# A helical minibinder against a DUF2622 domain-containing protein

A phenylalanine on a target helix stood at the centre of this site, with several binder side chains gathered around it. The target was a DUF2622 domain-containing protein, and the binder a 79-residue minibinder.

Target sequence: MASYTIRVELKDQTDRMRTELLFTMLDNGFSRSVVCERGFTYALPSNEFIYVGTEKIALLMNRIVMLISKFSDNPSVLVTRSDERCWSGLRVVHLE

Starting binder: MSEEEEEERLAELREILSELKRAARERKAKGRRVNRKKVRRYLRLFRRIFSFFEESSSNFKIAEKYAERFLRLYALLFQ

A model of the two together, with the target as the first chain:
Amino acid sequence: MASYTIRVELKDQTDRMRTELLFTMLDNGFSRSVVCERGFTYALPSNEFIYVGTEKIALLMNRIVMLISKFSDNPSVLVTRSDERCWSGLRVVHLE
Amino acid sequence: MSEEEEEERLAELREILSELKRAARERKAKGRRVNRKKVRRYLRLFRRIFSFFEESSSNFKIAEKYAERFLRLYALLFQ
């Protein structure tokens, strides 16, 4: 069980590609937020995601590239195993 | 796709968004866990309908605003 931070950069990103990225990542179990110790939820920066699971880092990276390649050529994908996260200036999100 | 067809699909997107908003209100009011399978079906249906809009269409901007609202709420419910 490990936690990963994923950064994505799409070549010549359009509004459709940005929306497709979100659909794809969220449908495949990736998260767009972090929760602090007090239970508040914060939105990650643009094109950043979190994966928590047992998939090995190289396989996880390959799967993300495969998923994104359906709508974006040669995407830039960086997967980092995260031992600890700290943040500032992220937007708090609420259920409304 | 004709303008009439686009308006029908926009109405479908609004209805799916309304269903997700209802699920979110139930979670907030009752503390119940959302039905993850049902909510994922909403995402997939929304995505399929959204895919019919051409990026050059004026209605694409409207559909994109609905998608943004849907995705923000979905991400919060699925964390």

That phenylalanine, Phe23, shared its helix with Asp15, Arg16, Arg18, Glu20 and Asp27. Binder helices 2 and 3 lay against this surface, and helix 3 also reached the target's C-terminal tail. All structures and outcomes came from computation, with nothing measured experimentally. Each mutant was made from the parent sequence, meaning the best binder up to that point.

## p.Phe50Gln + p.Glu55Val + p.Glu64Asp

Binder Phe50 covered target Thr19 and Phe23, Glu55 hydrogen-bonded to the target's Arg16 backbone, and Glu64 paired with target Arg18. Under these substitutions, predicted binding was far worse. Val55 rested on Arg16 and Asp64 kept the salt bridge, but Gln50 only grazed its partners. Lost aromatic packing was a plausible cause, though not an isolated one.

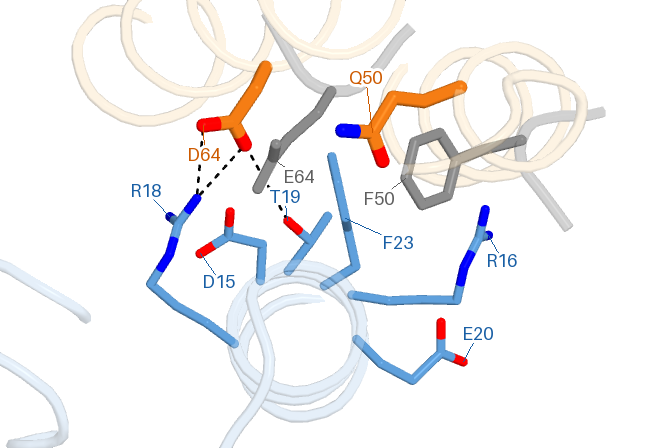
p.Glu64Asp and p.Phe50Gln near target Arg18, Thr19 and Phe23, with old side chains gray, new ones orange and target residues blue. Only one of the repeated predictions is pictured each time, with dashes for its possible hydrogen bonds; the text counts only contacts that most of the models share.

## p.Phe53Met

Binder Phe53, in a loop, hydrogen-bonded through its backbone to target Arg16. With methionine there, modelled binding came out weaker than for the parent sequence. The bond survived, but binder Phe60 left target Asp15, so the ring may have helped position its neighbours.

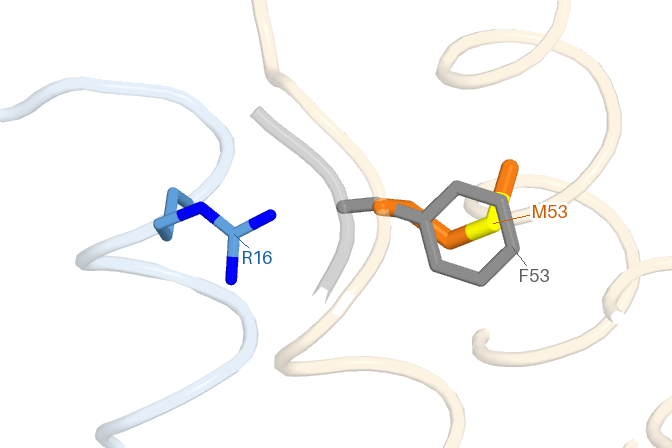
p.Phe53Met beside target Arg16.

## p.Glu64Lys + p.Ala75Met + p.Leu76Lys

In helix 3, Glu64 lay against target Asp15 and Arg18, Ala75 against target Leu26, and Leu76 against target Thr41, His94 and Leu95. Once all three were replaced, the predicted interaction was severely undermined. Lys64 paired with Asp15, Met75 reached target Arg32, Ser33 and Val93, and Lys76 bonded to the Val93 backbone. A charge at position 76 may have suited this largely nonpolar patch poorly.

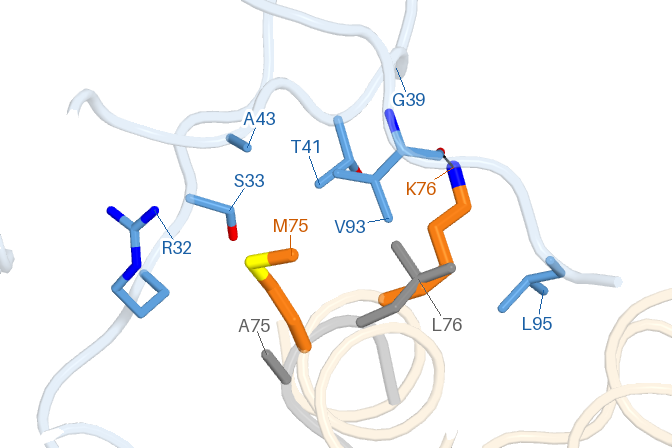
p.Leu76Lys and p.Ala75Met among target Arg32, Ser33, Thr41, Val93 and Leu95.

## p.Glu64Lys

Here only binder Glu64 changed, a residue attracted to target Arg18 but close to the like charge of Asp15. In computed binding, the mutant was on par with the parent sequence, which was retained. Lys64 gained a salt bridge to Asp15 as binder Lys61 lost its own, probably an even trade. This pointed to positions 75 and 76 in the preceding loss.

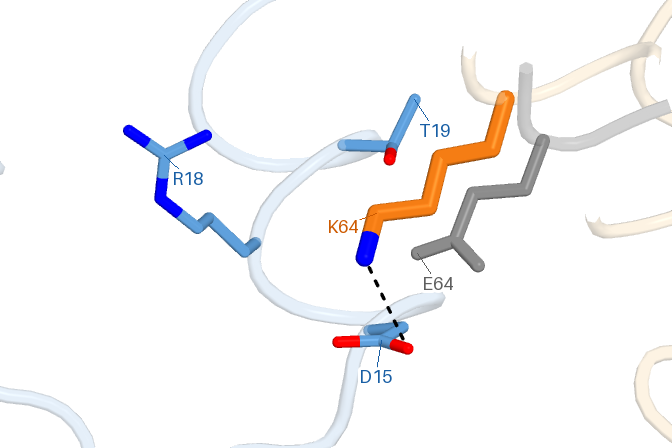
p.Glu64Lys near target Asp15, Arg18 and Thr19.

## p.Phe50Met + p.Ala67Arg + p.Leu76Ile

Binder Phe50 rested on target Thr19 and Phe23, which Ala67 scarcely reached, while Leu76 contacted the target's tail and Thr41. Our calculations indicated that the combination strongly disfavored complex formation. The binder shifted, Met50 found no lasting partner, and Ile76 sat on target Val93 and Leu95. Arg67 touched Phe23 but approached target Arg18, so repulsion may have compounded the loss of the ring.

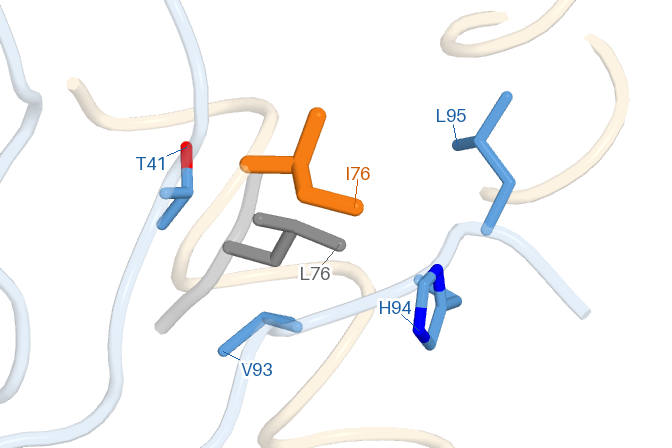
p.Leu76Ile near target Thr41, Val93, His94 and Leu95.

## p.Arg47Glu + p.Lys61Asn + p.Leu71Ala

Binder Arg47 and Lys61 formed salt bridges with target Glu20 and Asp15 respectively, and Leu71 touched target Leu22, Phe23 and Leu26. Under these substitutions, binding was predicted to be worse. Glu47 faced the like charge of Glu20, Asn61 hardly reached Asp15, and Ala71 kept only Leu22. Any of these could have contributed.

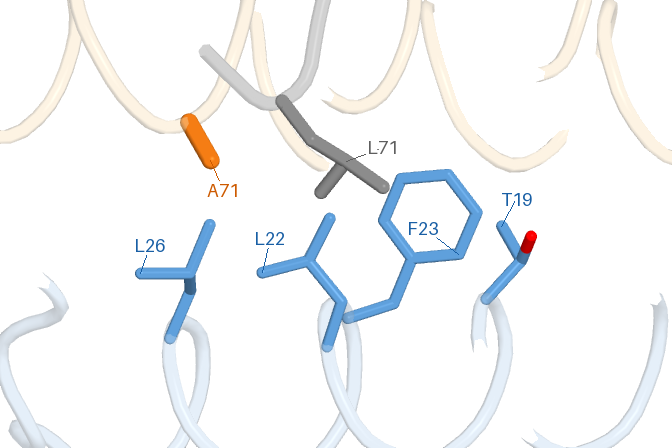
p.Leu71Ala opposite target Leu22, Phe23 and Leu26.

## p.Leu43Arg

Leu43, in binder helix 2, leaned on target Phe23 and Asp27. With arginine, computed binding came out far weaker. Arg43 bonded to the target's Leu26 backbone and paired with Asp27, but binder Arg40 lost its hold on that aspartate. The newcomer seemingly displaced a better-placed partner.

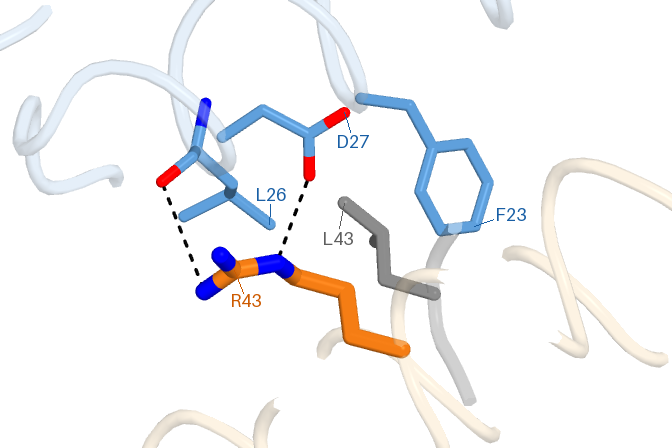
p.Leu43Arg against target Phe23, Leu26 and Asp27.

## p.Ala67Val

Ala67, in binder helix 3, only brushed target Thr19 and Phe23. Once it became valine, the modelled interaction was greatly strengthened, and this mutant became the parent sequence. Val67 packed against Phe23, probably filling space beside the ring without introducing charge. Further along, binder Leu71 left Phe23, while Arg72 and Gln79 settled on target Val93 and Val35.

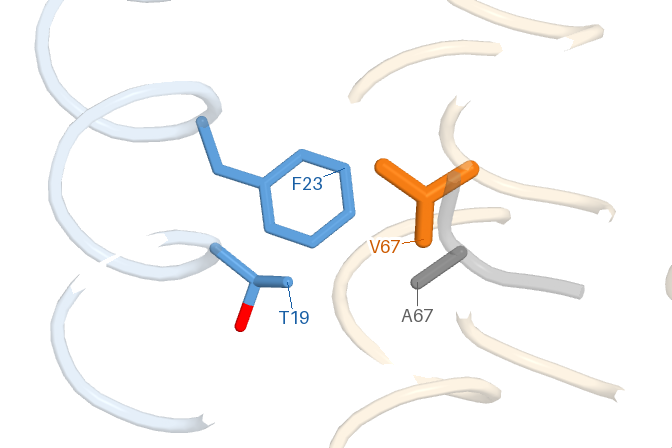
p.Ala67Val beside target Thr19 and Phe23.

## p.Arg47Leu

Binder Arg47 paired with target Glu20, hydrogen-bonded to Thr24 and lay across Phe23. In predicted binding, leucine made the binder inferior to the parent sequence. Leu47 retained only the Phe23 contact, suggesting that arginine's charged tip mattered, consistent with the earlier glutamate mutant.

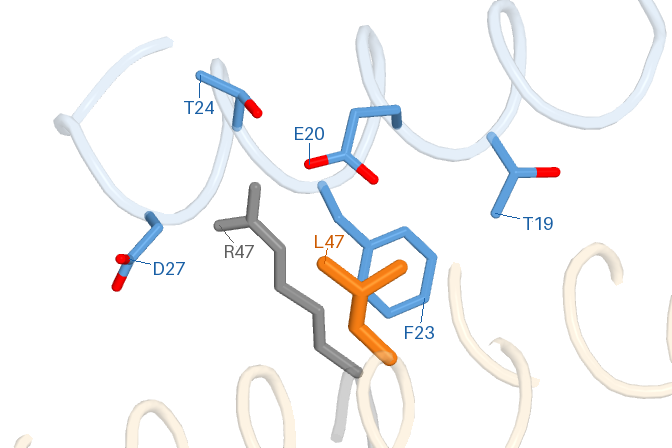
p.Arg47Leu near target Glu20, Phe23 and Thr24.

## p.Phe60Val

Phe60, in binder helix 3, covered target Asp15 and Arg16. Our calculations indicated that valine disfavored complex formation. Val60 made no persistent contact, and binder Phe53 and Glu55 lost hydrogen bonds to the target. The large ring probably supported that loop as well as reaching across the interface.

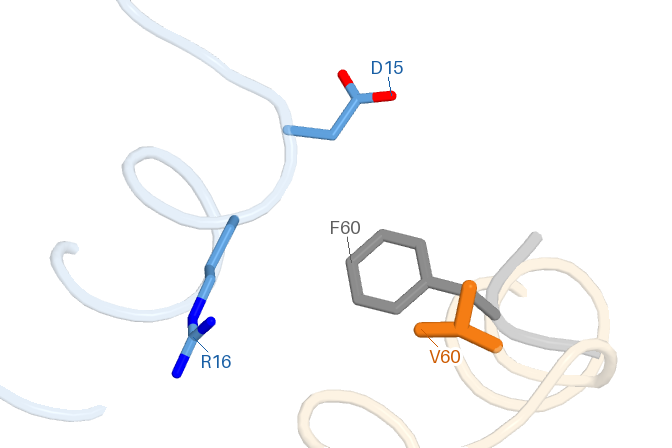
p.Phe60Val near target Asp15 and Arg16.

## p.Leu43Arg

In the Val67 parent sequence, binder Leu43 touched target Phe23, Leu26 and Asp27. Under p.Leu43Arg, predicted binding was essentially unaffected, and the substitution was not kept. Binder Arg43 and Arg47 gained salt bridges to Asp27, while Arg44 lost one and Arg40 lost a hydrogen bond. Gains and losses apparently balanced in this background.

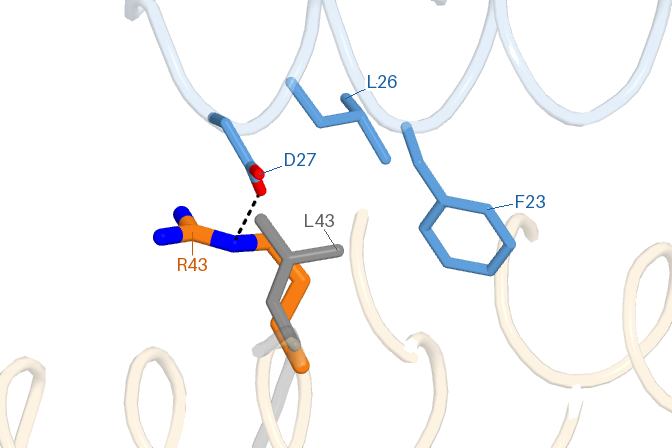
p.Leu43Arg beside target Phe23, Leu26 and Asp27.

## p.Arg25Glu + p.Leu71Glu + p.Arg72Asp

Arg25, in binder helix 1, grazed target Leu95, while Leu71 and Arg72 rested on target Leu22 and Val93. With all three made acidic, modelled binding came out stronger, and the set was carried forward. Glu25 packed against Leu95. Glu71 and Asp72 kept the old packing and added salt bridges to target Arg32 and Arg91, while binder Arg69 bonded to the tail's backbone. Charge complementarity was the likely benefit, although no substitution was tested alone.

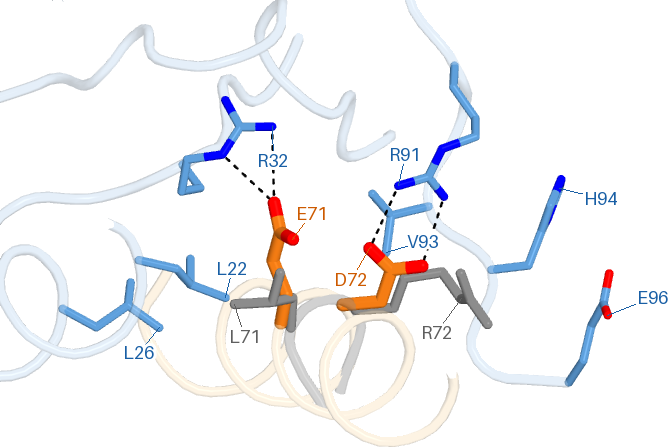
p.Leu71Glu and p.Arg72Asp among target Leu22, Arg32, Arg91 and Val93.

## p.Leu43Arg + p.Glu54Tyr + p.Ala75Met

Binder Leu43 sat on target Phe23, Leu26 and Asp27, whereas Glu54 only skimmed target Arg16, and Ala75 target Ser33 and Thr41. Once these were replaced, the computed interaction was undermined. Tyr54 hydrogen-bonded to target Glu20 and Met75 packed around target Ser33 and Val93, but Arg43 paired with Asp27 as binder Arg40 let go. That exchange may have outweighed the additions.

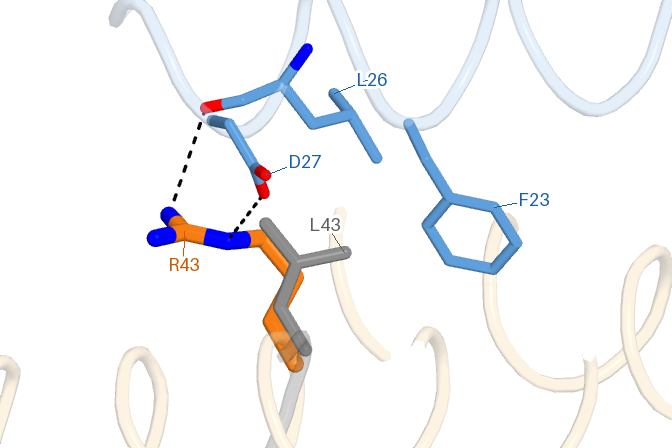
p.Leu43Arg with target Phe23, Leu26 and Asp27.

## p.Lys30Arg

Lys30, in binder helix 1, had no regular target partner. In expected binding, arginine left the binder on par with the parent sequence, and it was not adopted. Arg30 also stayed clear of the target, presumably explaining the indifference.

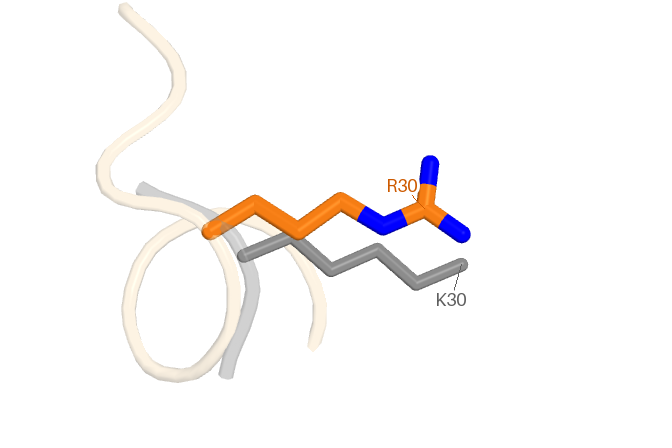
p.Lys30Arg, with no target residue near enough to draw.

## p.Leu43Arg

Binder Leu43, still against target Phe23, Leu26 and Asp27, was now replaced alone in the more acidic parent sequence. Our calculations indicated that this disfavored complex formation. Arg43 held no stable contact, and binder Arg40 again lost Asp27. Another arginine seemed to disturb an already basic cluster, at a cost that depended on the background.

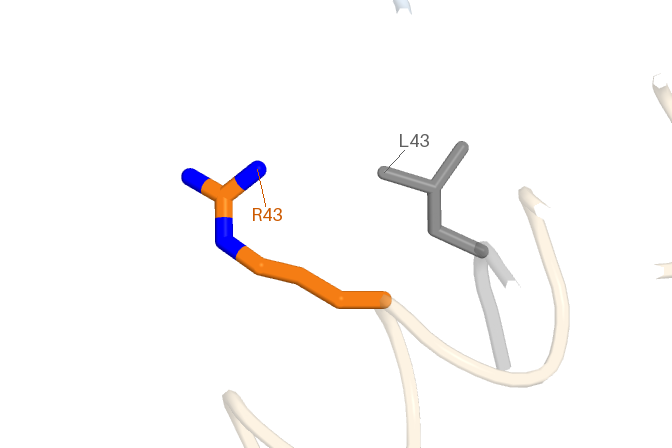
p.Leu43Arg with the old binder laid onto the new pose and no target residue close enough to draw.

## p.Glu55Asp + p.Glu64Leu + p.Asp72Ser

Binder Glu55 bonded to the target backbone at Asp15 and Arg16, while Glu64 and Asp72 paired with target Arg18 and Arg91. Under these substitutions, predicted binding was about the same, and the parent sequence stayed. Asp55 formed a salt bridge with Arg16, Leu64 touched Asp15, and Ser72 largely disengaged. The new pairing and reduced repulsion near Asp15 may have offset the lost bridges.

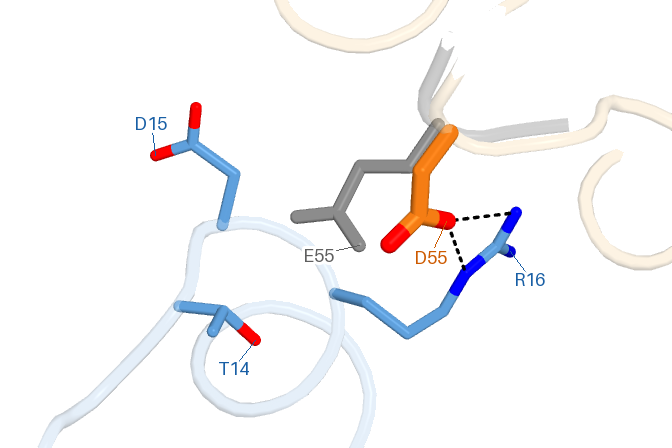
p.Glu55Asp near target Thr14, Asp15 and Arg16.

## p.Lys21His + p.Ser51Asn + p.Phe53Tyr

Binder Lys21 lightly touched target Leu95 and Glu96, and Ser51 grazed target Arg16, the partner of Phe53's backbone. With these substitutions, computed binding came out about equal, and none was kept. His21 hydrogen-bonded to Leu95, Asn51 to target Arg16 and Glu20, and Tyr53 preserved the backbone bond. The added bonds perhaps only repaid the cost of displacing water.

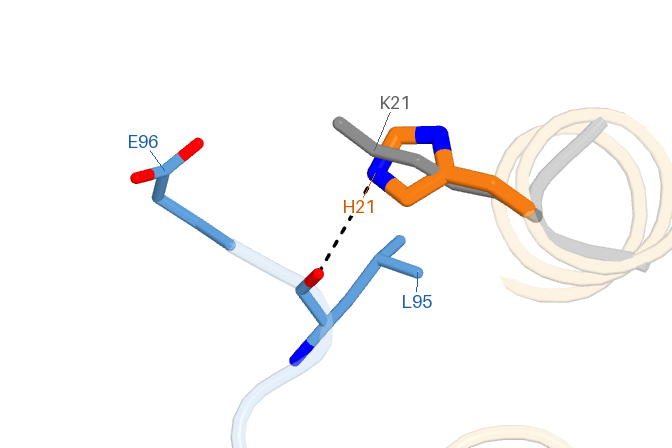
p.Lys21His beside target Leu95 and Glu96.

## p.Arg9Lys

Arg9, in binder helix 1, made no sustained target contact. Once it became lysine, the predicted interaction was preserved, and the parent sequence stood. Lys9 likewise found no partner, so the swap probably left the interface undisturbed.

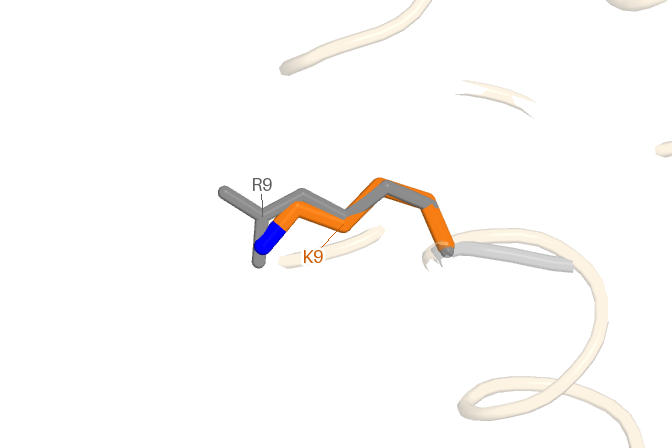
p.Arg9Lys, with no target residue within drawing range.

## The final binder and the target's preferences

The best design carried p.Arg25Glu + p.Ala67Val + p.Leu71Glu + p.Arg72Asp. It was predicted to bind far better than the starting binder, through a confidently modelled interface.

Final binder: MSEEEEEERLAELREILSELKRAAEERKAKGRRVNRKKVRRYLRLFRRIFSFFEESSSNFKIAEKYVERFEDLYALLFQ

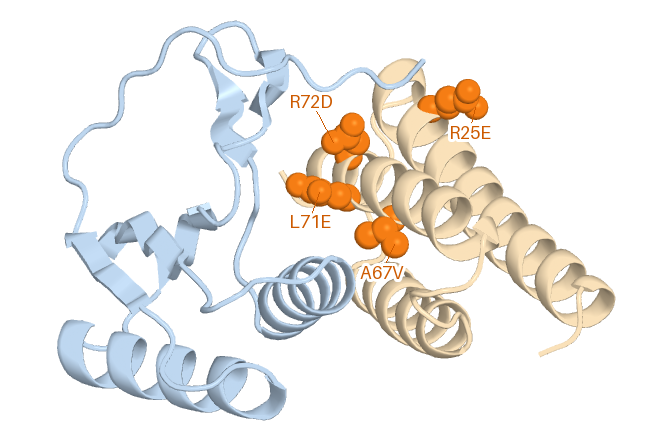
The final complex, with the target pale blue, the binder pale orange and side chains differing from the start as orange spheres.

The predictions favored a hydrophobic collar around target Phe23, built from binder Leu43, Phe46, Phe50 and Val67, with that small branched valine giving the clearest single gain. Around it they favored matched charges: binder Arg40 and Arg44 for target Asp27, binder Arg47 for target Glu20, and, on evidence from combined substitutions only, acids at 71 and 72 for target Arg32 and Arg91. Near target Asp15 and Arg16 they preferred aromatic residues at binder positions 53 and 60, while position 64 tolerated either charge. Binder Leu76 held the target's tail, and both combinations that replaced it fared badly.

The models argued against removing those aromatic rings, giving up the charged tip of Arg47, or placing arginine at 43, which never helped. Extra polar contacts often brought no predicted gain, especially where they displaced an existing partner.